# Substitutions in a nanobody designed against small nuclear ribonucleoprotein G

The target was small nuclear ribonucleoprotein G, from Opisthokonta.

Target sequence: MSKVSAPELKKYMDKLLVVNVQGGRKVSGYLRGYDIFLNLVLDDAREENQVDKTPCGTVVIRGNSVTSMELTASR

Starting nanobody (VHH), numbered sequentially along the chain: EVQLVESGGGLVKPGGSLRLSCAASGFTFNSPTMAWFRQAPGKEREFVSAIRDSGRTEYADSVKGRFTISRDNAKNSLYLQMNSLRAEDTAVYYCAATSFFLNNLRAPDFYDYWGQGTLVTVSS

Computed backbone of the complex, before any changes:
């Protein structure tokens, strides 16, 4: 999925996302908020690149660090 | 630097009224949502009311019909009119604001700016 805009983020609210971040990192979580810079608030976040990592809780992902994102139905 | 400063707290008898104010400064644009939370001694901070920049409001069930939230976007100010006050309304009242568009306005973790609080005591 290419870069998204604020109208697309409104459609993704409360849905489980996988967010690809600069440096090859993947973070999953439920989208709980965004701002005008497209920074994201994820709840129940987990780093998907990690084996056996515990959940990260609530995190903010900087919009300028996002390379792509996708909806997912399950974890 | 964003600052939120509450005022209007005090001692009031049951059945009385108070109006709380919160002045916000340092914002480069209006906050999407402002809210009031409160914390009674020995209890966790709880949601009271929120208002979006659009004017849409939410209230905790315990205050609905007695409290009215409002905001003045031009002045970057938030208000809480509290009527029919009860002893259980005694708490420190906090003004909160967020830069994020949120669906869940009740969770304090999603608010990124907080005031220092104003004490409301409802007692005979």
């Amino acid at each position: 999925m290419s870069k998204v805009s604020a109208p697309e983020l409104k459609k993704y609210m409360d849905k489980l996302l996988v967010v690809n971040v600069q440096g090859g990192r993947k973070v999953s979580g439920y989208l709980r908020g965004y701002d005008i810079f497209l920074n994201l608030v994820l709840d129940d976040a987990r780093e998907e690149n990690q084996v056996d990592k515990t959940p990260c809780g609530t995190v903010v992902i900087r919009g300028n660090s996002v390379t792509s994102m996708e909806l997912t139905a399950s974890r | 630097e964003v600052q939120l400063v509450e005022s209007g707290g005090g001692l009031v008898k049951p059945g009385g009224s108070l109006r709380l104010s919160c002045a916000a400064s340092g914002f480069t644009f209006n906050s999407p949502t402002m809210a009031w939370f409160r914390q009674a001694p020995g209890k966790e901070r709880e949601f009271v009311s929120a208002i979006r920049d659009s004017g849409r409001t939410e209230y905790a069930d315990s205050v609905k019909g007695r409290f009215t939230i409002s905001r003045d976007n031009a002045k970057n100010s938030l208000y809480l009119q509290m009527n029919s006050l009860r002893a259980e309304d005694t708490a420190v009242y906090y003004c909160a604001a967020t830069s994020f568009f949120l669906n869940n306005l009740r969770a304090p973790d999603f608010y990124d700016y907080w005031g220092q609080g104003t004490l409301v005591t409802v007692s005979s």

All structures and effects on binding described here were computed predictions, and none was measured.

1. The first variant carried p.Asp112Gln in the binder's CDR3, where the aspartate had no stable contact with the target. Computed binding went up, and this became the best design so far. Gln112 had no stable contact either, but binder Phe110 now rested against target Asp43. Removing a negative charge may have helped the loop settle near that acidic residue, an indirect effect.

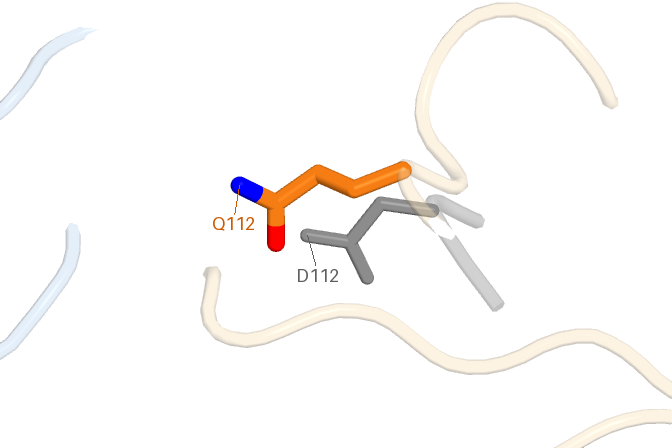
Close-up of p.Asp112Gln, with the old side chain gray and the new one orange; target residues, blue in close-ups, are too distant to be drawn here. The close-ups each come from a single predicted structure, whose polar contacts are dashed; the discussion ignores those that don't recur across predictions.

2. The substitution p.Phe100Gln replaced a CDR3 ring that lay against target Tyr34, Asp35, Asn39, Val41 and Val60, all in strands. Computed binding fell sharply, and Phe100 was kept. The variant could not be placed reliably on the target. A flexible, polar amide probably could not cover the tyrosine and valines as the flat, nonpolar ring had.

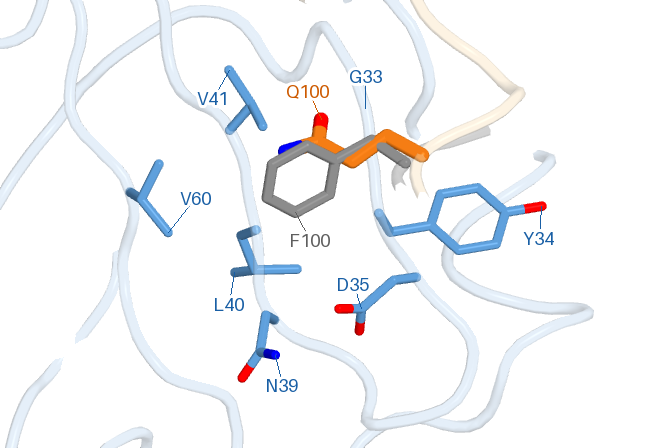
The p.Phe100Gln variant laid onto the earlier design's pose, with target Tyr34, Asp35, Asn39, Val41 and Val60.

3. In p.Ser99Arg, a long, positively charged side chain replaced a CDR3 serine that only grazed target Tyr34 and Asp35. Computed binding went down, so the serine stayed. Arg99 lay against target Asp35 and Phe37 and formed a salt bridge with Asp35. These added contacts did not explain the loss, although the cost of fitting a large residue beside binder Phe100 may have outweighed them.

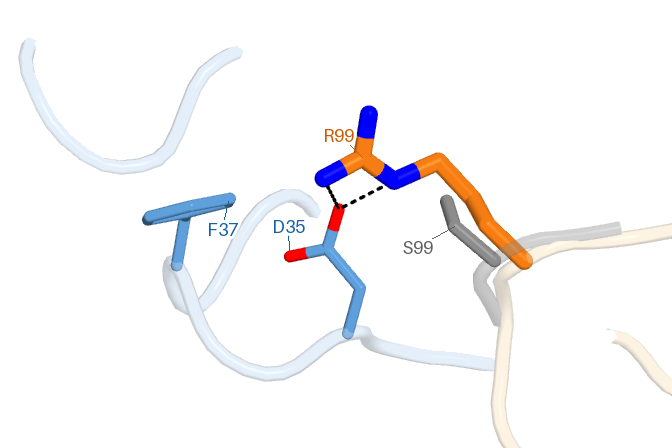
Close-up of p.Ser99Arg with target Asp35 and Phe37.

4. Next, p.Phe101Trp enlarged a CDR3 ring that touched target Met13 and Tyr34, at a position whose backbone was hydrogen bonded to the backbone of Tyr34. The result was lower computed binding, and the substitution was dropped. Trp101 retained the same partners and the hydrogen bond, so the contacts gave no clear cause. The larger indole may have fitted this surface less comfortably.

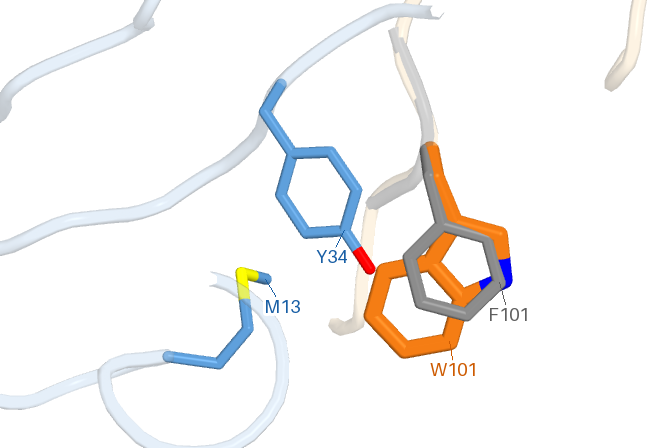
The p.Phe101Trp substitution beside target Met13 and Tyr34.

5. In CDR1, p.Pro32Asn replaced a proline that had no persistent contact with the target. Computed binding rose, and the variant, carrying both Asn32 and Gln112, became the best design so far. Asn32 made no persistent contact either, leaving the gain without a direct explanation. Proline restricts the backbone, and its removal may have let CDR1 or the neighbouring CDR3 adopt a more suitable shape.

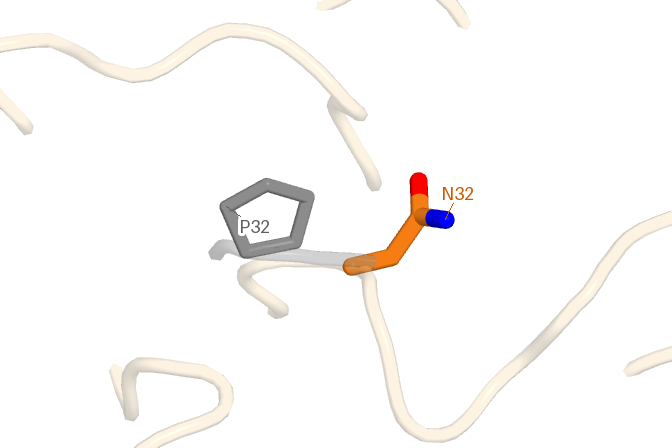
Close-up of p.Pro32Asn, with no target residue near enough to be drawn.

6. The variant p.Ser99Tyr put an aromatic ring in place of the CDR3 serine, which in the best design so far only brushed target Asp35. A large drop in computed binding followed, and Ser99 was retained. No dependable arrangement of the complex was predicted. Arginine and tyrosine differ in chemistry but share bulk, which suggested that this position had little room for a large side chain.

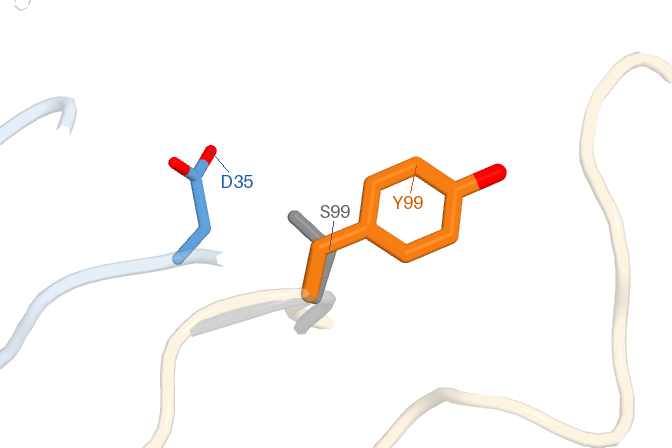
The p.Ser99Tyr substitution next to target Asp35.

7. With p.Asn103Tyr, the change was to a CDR3 asparagine that rested on target Met13 and hydrogen bonded to target Asp14. Computed binding went down steeply, and the asparagine stayed. The variant's position on the target was too uncertain for contacts to be assigned. Tyrosine can also donate a hydrogen bond, but its hydroxyl sits much farther from the backbone, so it probably could not reach Asp14 with the geometry of the short amide.

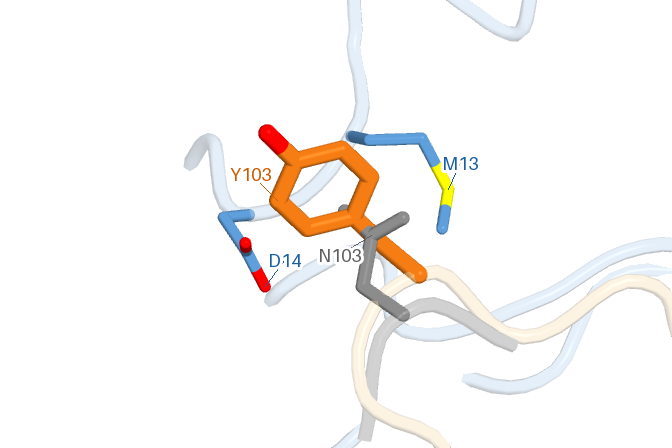
Close-up of p.Asn103Tyr with target Met13 and Asp14.

8. The substitution p.Phe101Trp was made again, now in a binder containing Asn32. Phe101 still contacted target Met13 and Tyr34, with the backbone hydrogen bond to the latter. Computed binding decreased, and Phe101 was kept. Trp101 preserved those interactions, but binder Phe110 lost its contact with target Asp43. The larger ring may have shifted the loop, consistent with a poorer fit in both backgrounds.

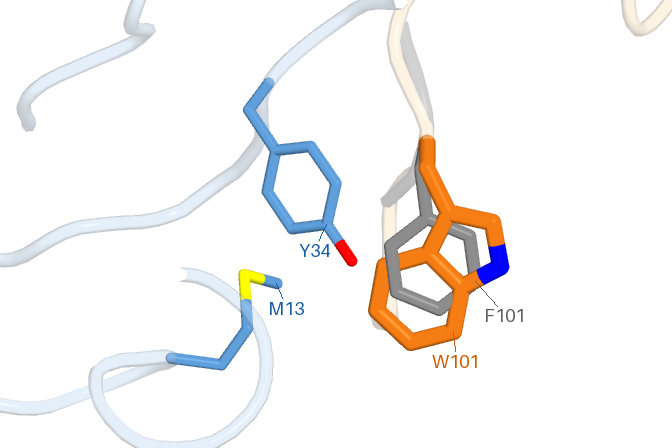
The p.Phe101Trp substitution shown with target Met13 and Tyr34.

9. In p.Phe100Arg, arginine replaced the CDR3 ring covering target Tyr34, Asp35, Asn39, Val41 and Val60. This lowered computed binding greatly, and the variant was set aside. The prediction gave no trustworthy binding position. Although arginine could in principle pair with Asp35, its charged end was probably a poor match for the nonpolar part of this patch.

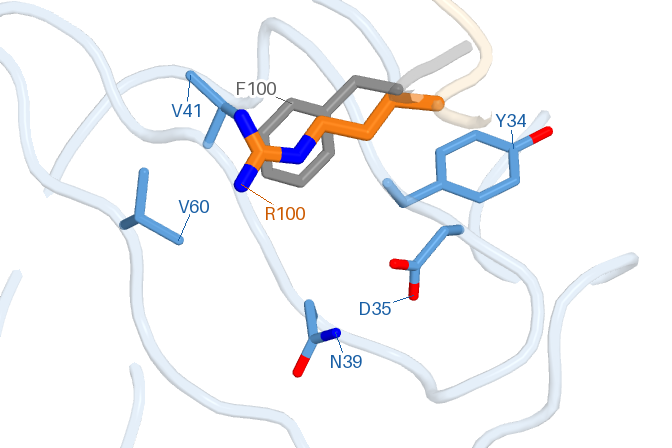
Close-up of p.Phe100Arg among target Tyr34, Asp35, Asn39, Val41 and Val60.

10. Farther along CDR3, p.Phe110Trp changed a residue that sat against target Arg32, Val41 and Asp43 in the strands and Thr58 in a loop. Computed binding fell far below that of the best design so far, which remained unchanged. The tryptophan variant had no well-defined placement. Since the side chain was still aromatic, its greater size or different shape was the likely problem.

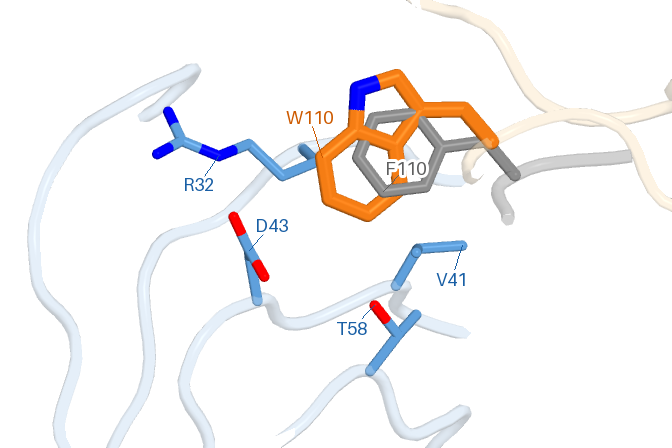
The p.Phe110Trp substitution with target Arg32, Val41, Asp43 and Thr58.

11. At the same position, p.Phe110Asp exchanged the ring touching target Arg32, Val41, Asp43 and Thr58 for a short acidic side chain. The loss in computed binding was large, and Phe110 stayed. No reliable complex emerged. Aspartate would leave Val41 uncovered and bring a like charge near Asp43, which probably outweighed any attraction to Arg32.

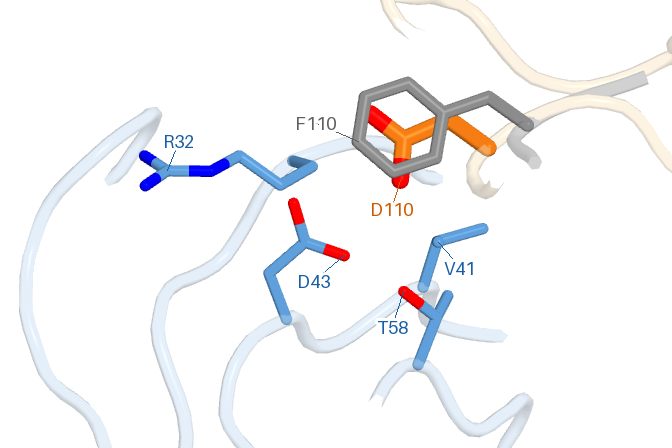
Close-up of p.Phe110Asp with target Arg32, Val41, Asp43 and Thr58.

12. The substitution p.Asp109Lys reversed the charge of a CDR3 residue that had only glancing contact with target Thr58. Computed binding increased, and Lys109 joined Asn32 and Gln112 in the best design so far. The lysine formed a salt bridge with target Asp43. The gain plausibly came from replacing a charge that repelled Asp43 with one that attracted it, on a side chain long enough to reach.

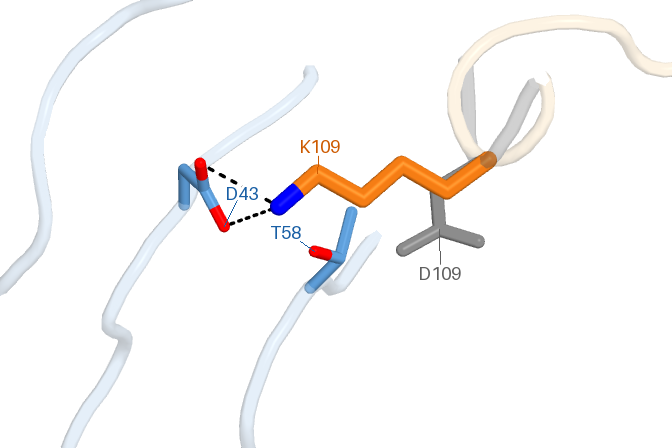
The p.Asp109Lys substitution beside target Asp43 and Thr58.

13. In CDR1, p.Asn30Ser shortened a polar residue that made no lasting contact with the target. Computed binding was essentially unchanged, and the substitution was not carried forward. Ser30 likewise had no lasting partner. An exchange between small polar residues outside the contact surface presumably mattered little to the interface.

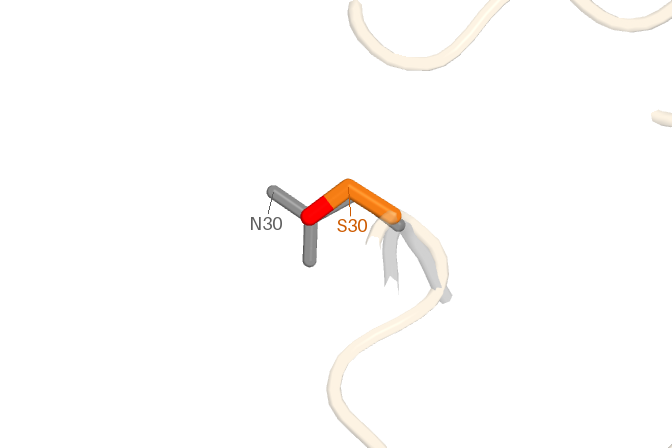
Close-up of p.Asn30Ser, with no target residue within drawing distance.

14. The variant p.Phe100Tyr added a hydroxyl to the CDR3 ring lying on target Tyr34, Asp35, Asn39, Val41 and Val60. Computed binding stayed about level, and Phe100 was retained. Tyr100 kept all these partners except Asn39. The shared aromatic ring appeared to supply what the site needed, with no net benefit from the hydroxyl.

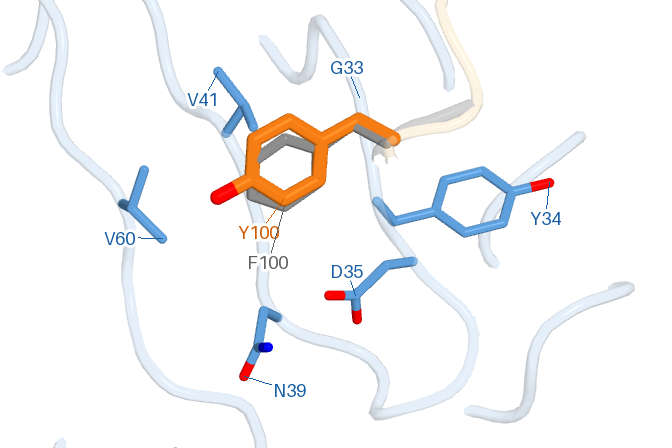
The p.Phe100Tyr substitution among target Tyr34, Asp35, Asn39, Val41 and Val60.

15. With p.Phe100Thr, a small branched residue took the place of the same ring, which spanned target Tyr34, Asp35, Asn39, Val41 and Val60. Computed binding dropped steeply, and the variant was discarded. Its position on the target could not be predicted with confidence. Threonine was probably too short and too polar to cover a surface that both phenylalanine and tyrosine had covered.

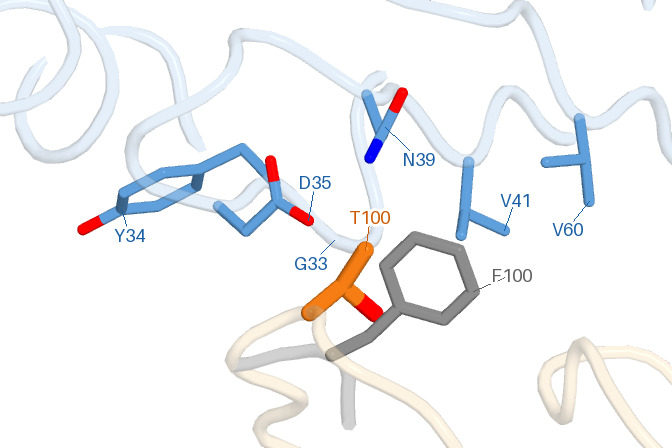
Close-up of p.Phe100Thr with target Tyr34, Asp35, Asn39, Val41 and Val60.

16. At the neighbouring position, p.Phe101Tyr modified the residue that contacted target Met13 and Tyr34 and shared a backbone hydrogen bond with Tyr34. There was no appreciable change in computed binding, so Phe101 stayed. Tyr101 reproduced the same interactions. Taken with the tryptophan variants, this suggested that a single six-membered ring suited the site better than a fused double ring.

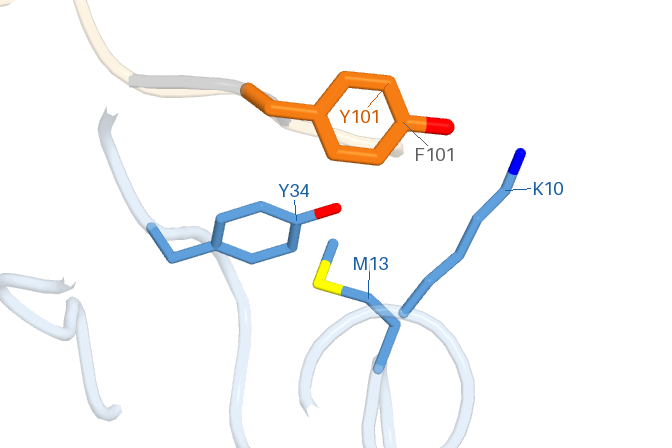
The p.Phe101Tyr substitution near target Lys10, Met13 and Tyr34.

17. The substitution p.Phe100Arg was repeated in the binder containing Lys109, where Phe100 still met target Tyr34, Asp35, Asn39, Val41 and Val60. Computed binding went down, and the phenylalanine was kept. This time the complex could be modelled: Arg100 touched only Tyr34 and Val41 and formed no salt bridge with Asp35, while binder Phe110 lost target Asp43 and Thr58. Arginine thus seemed to cover its own patch poorly and unsettle the adjacent one. Lys109 may have helped hold the binder in place, making the loss smaller than in variant 9.

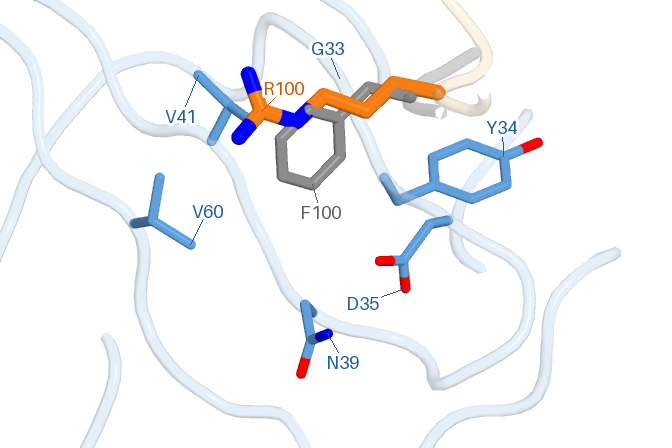
The p.Phe100Arg substitution shown with target Tyr34, Asp35, Asn39, Val41 and Val60.

The best design overall was variant 12, p.Pro32Asn + p.Asp109Lys + p.Asp112Gln. Its computed binding was far above that of the starting design, and its interface was predicted with moderate confidence.

Final sequence: EVQLVESGGGLVKPGGSLRLSCAASGFTFNSNTMAWFRQAPGKEREFVSAIRDSGRTEYADSVKGRFTISRDNAKNSLYLQMNSLRAEDTAVYYCAATSFFLNNLRAPKFYQYWGQGTLVTVSS

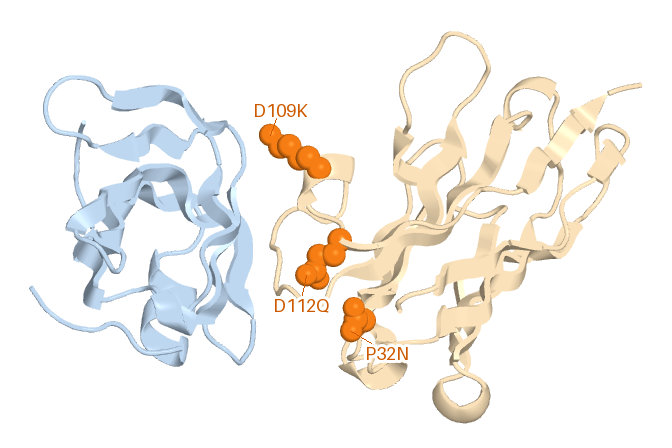
The whole final complex, with the target pale blue, the binder pale orange and the side chains that differ from the start as orange spheres.

The predictions favored a binder whose CDR3 laid aromatic rings across the target's strands and adjoining loops. Binder position 100 called for phenylalanine or tyrosine over target Tyr34, Val41 and Val60. Position 101 accepted the same pair against target Met13 and Tyr34, with its backbone hydrogen bonded to Tyr34. At position 110, facing target Arg32, Val41, Asp43 and Thr58, phenylalanine was much the best of the residues tried.

Around these rings, the predictions favored polar partners for the target's acids: binder Asn103 hydrogen bonded to Asp14, and binder Lys109 paired with Asp43. They also preferred the small serine at binder position 99, asparagine over proline at 32 and glutamine over aspartate at 112, the last two apparently acting indirectly.

The binder residues to avoid, by these predictions, were glutamine, threonine or arginine at 100, tryptophan at 101 or 110, aspartate at 109 or 110, tyrosine at 103, and bulky side chains at 99. Retained or added contacts did not ensure higher computed binding, which appeared also to depend on each side chain's size and shape suiting its site.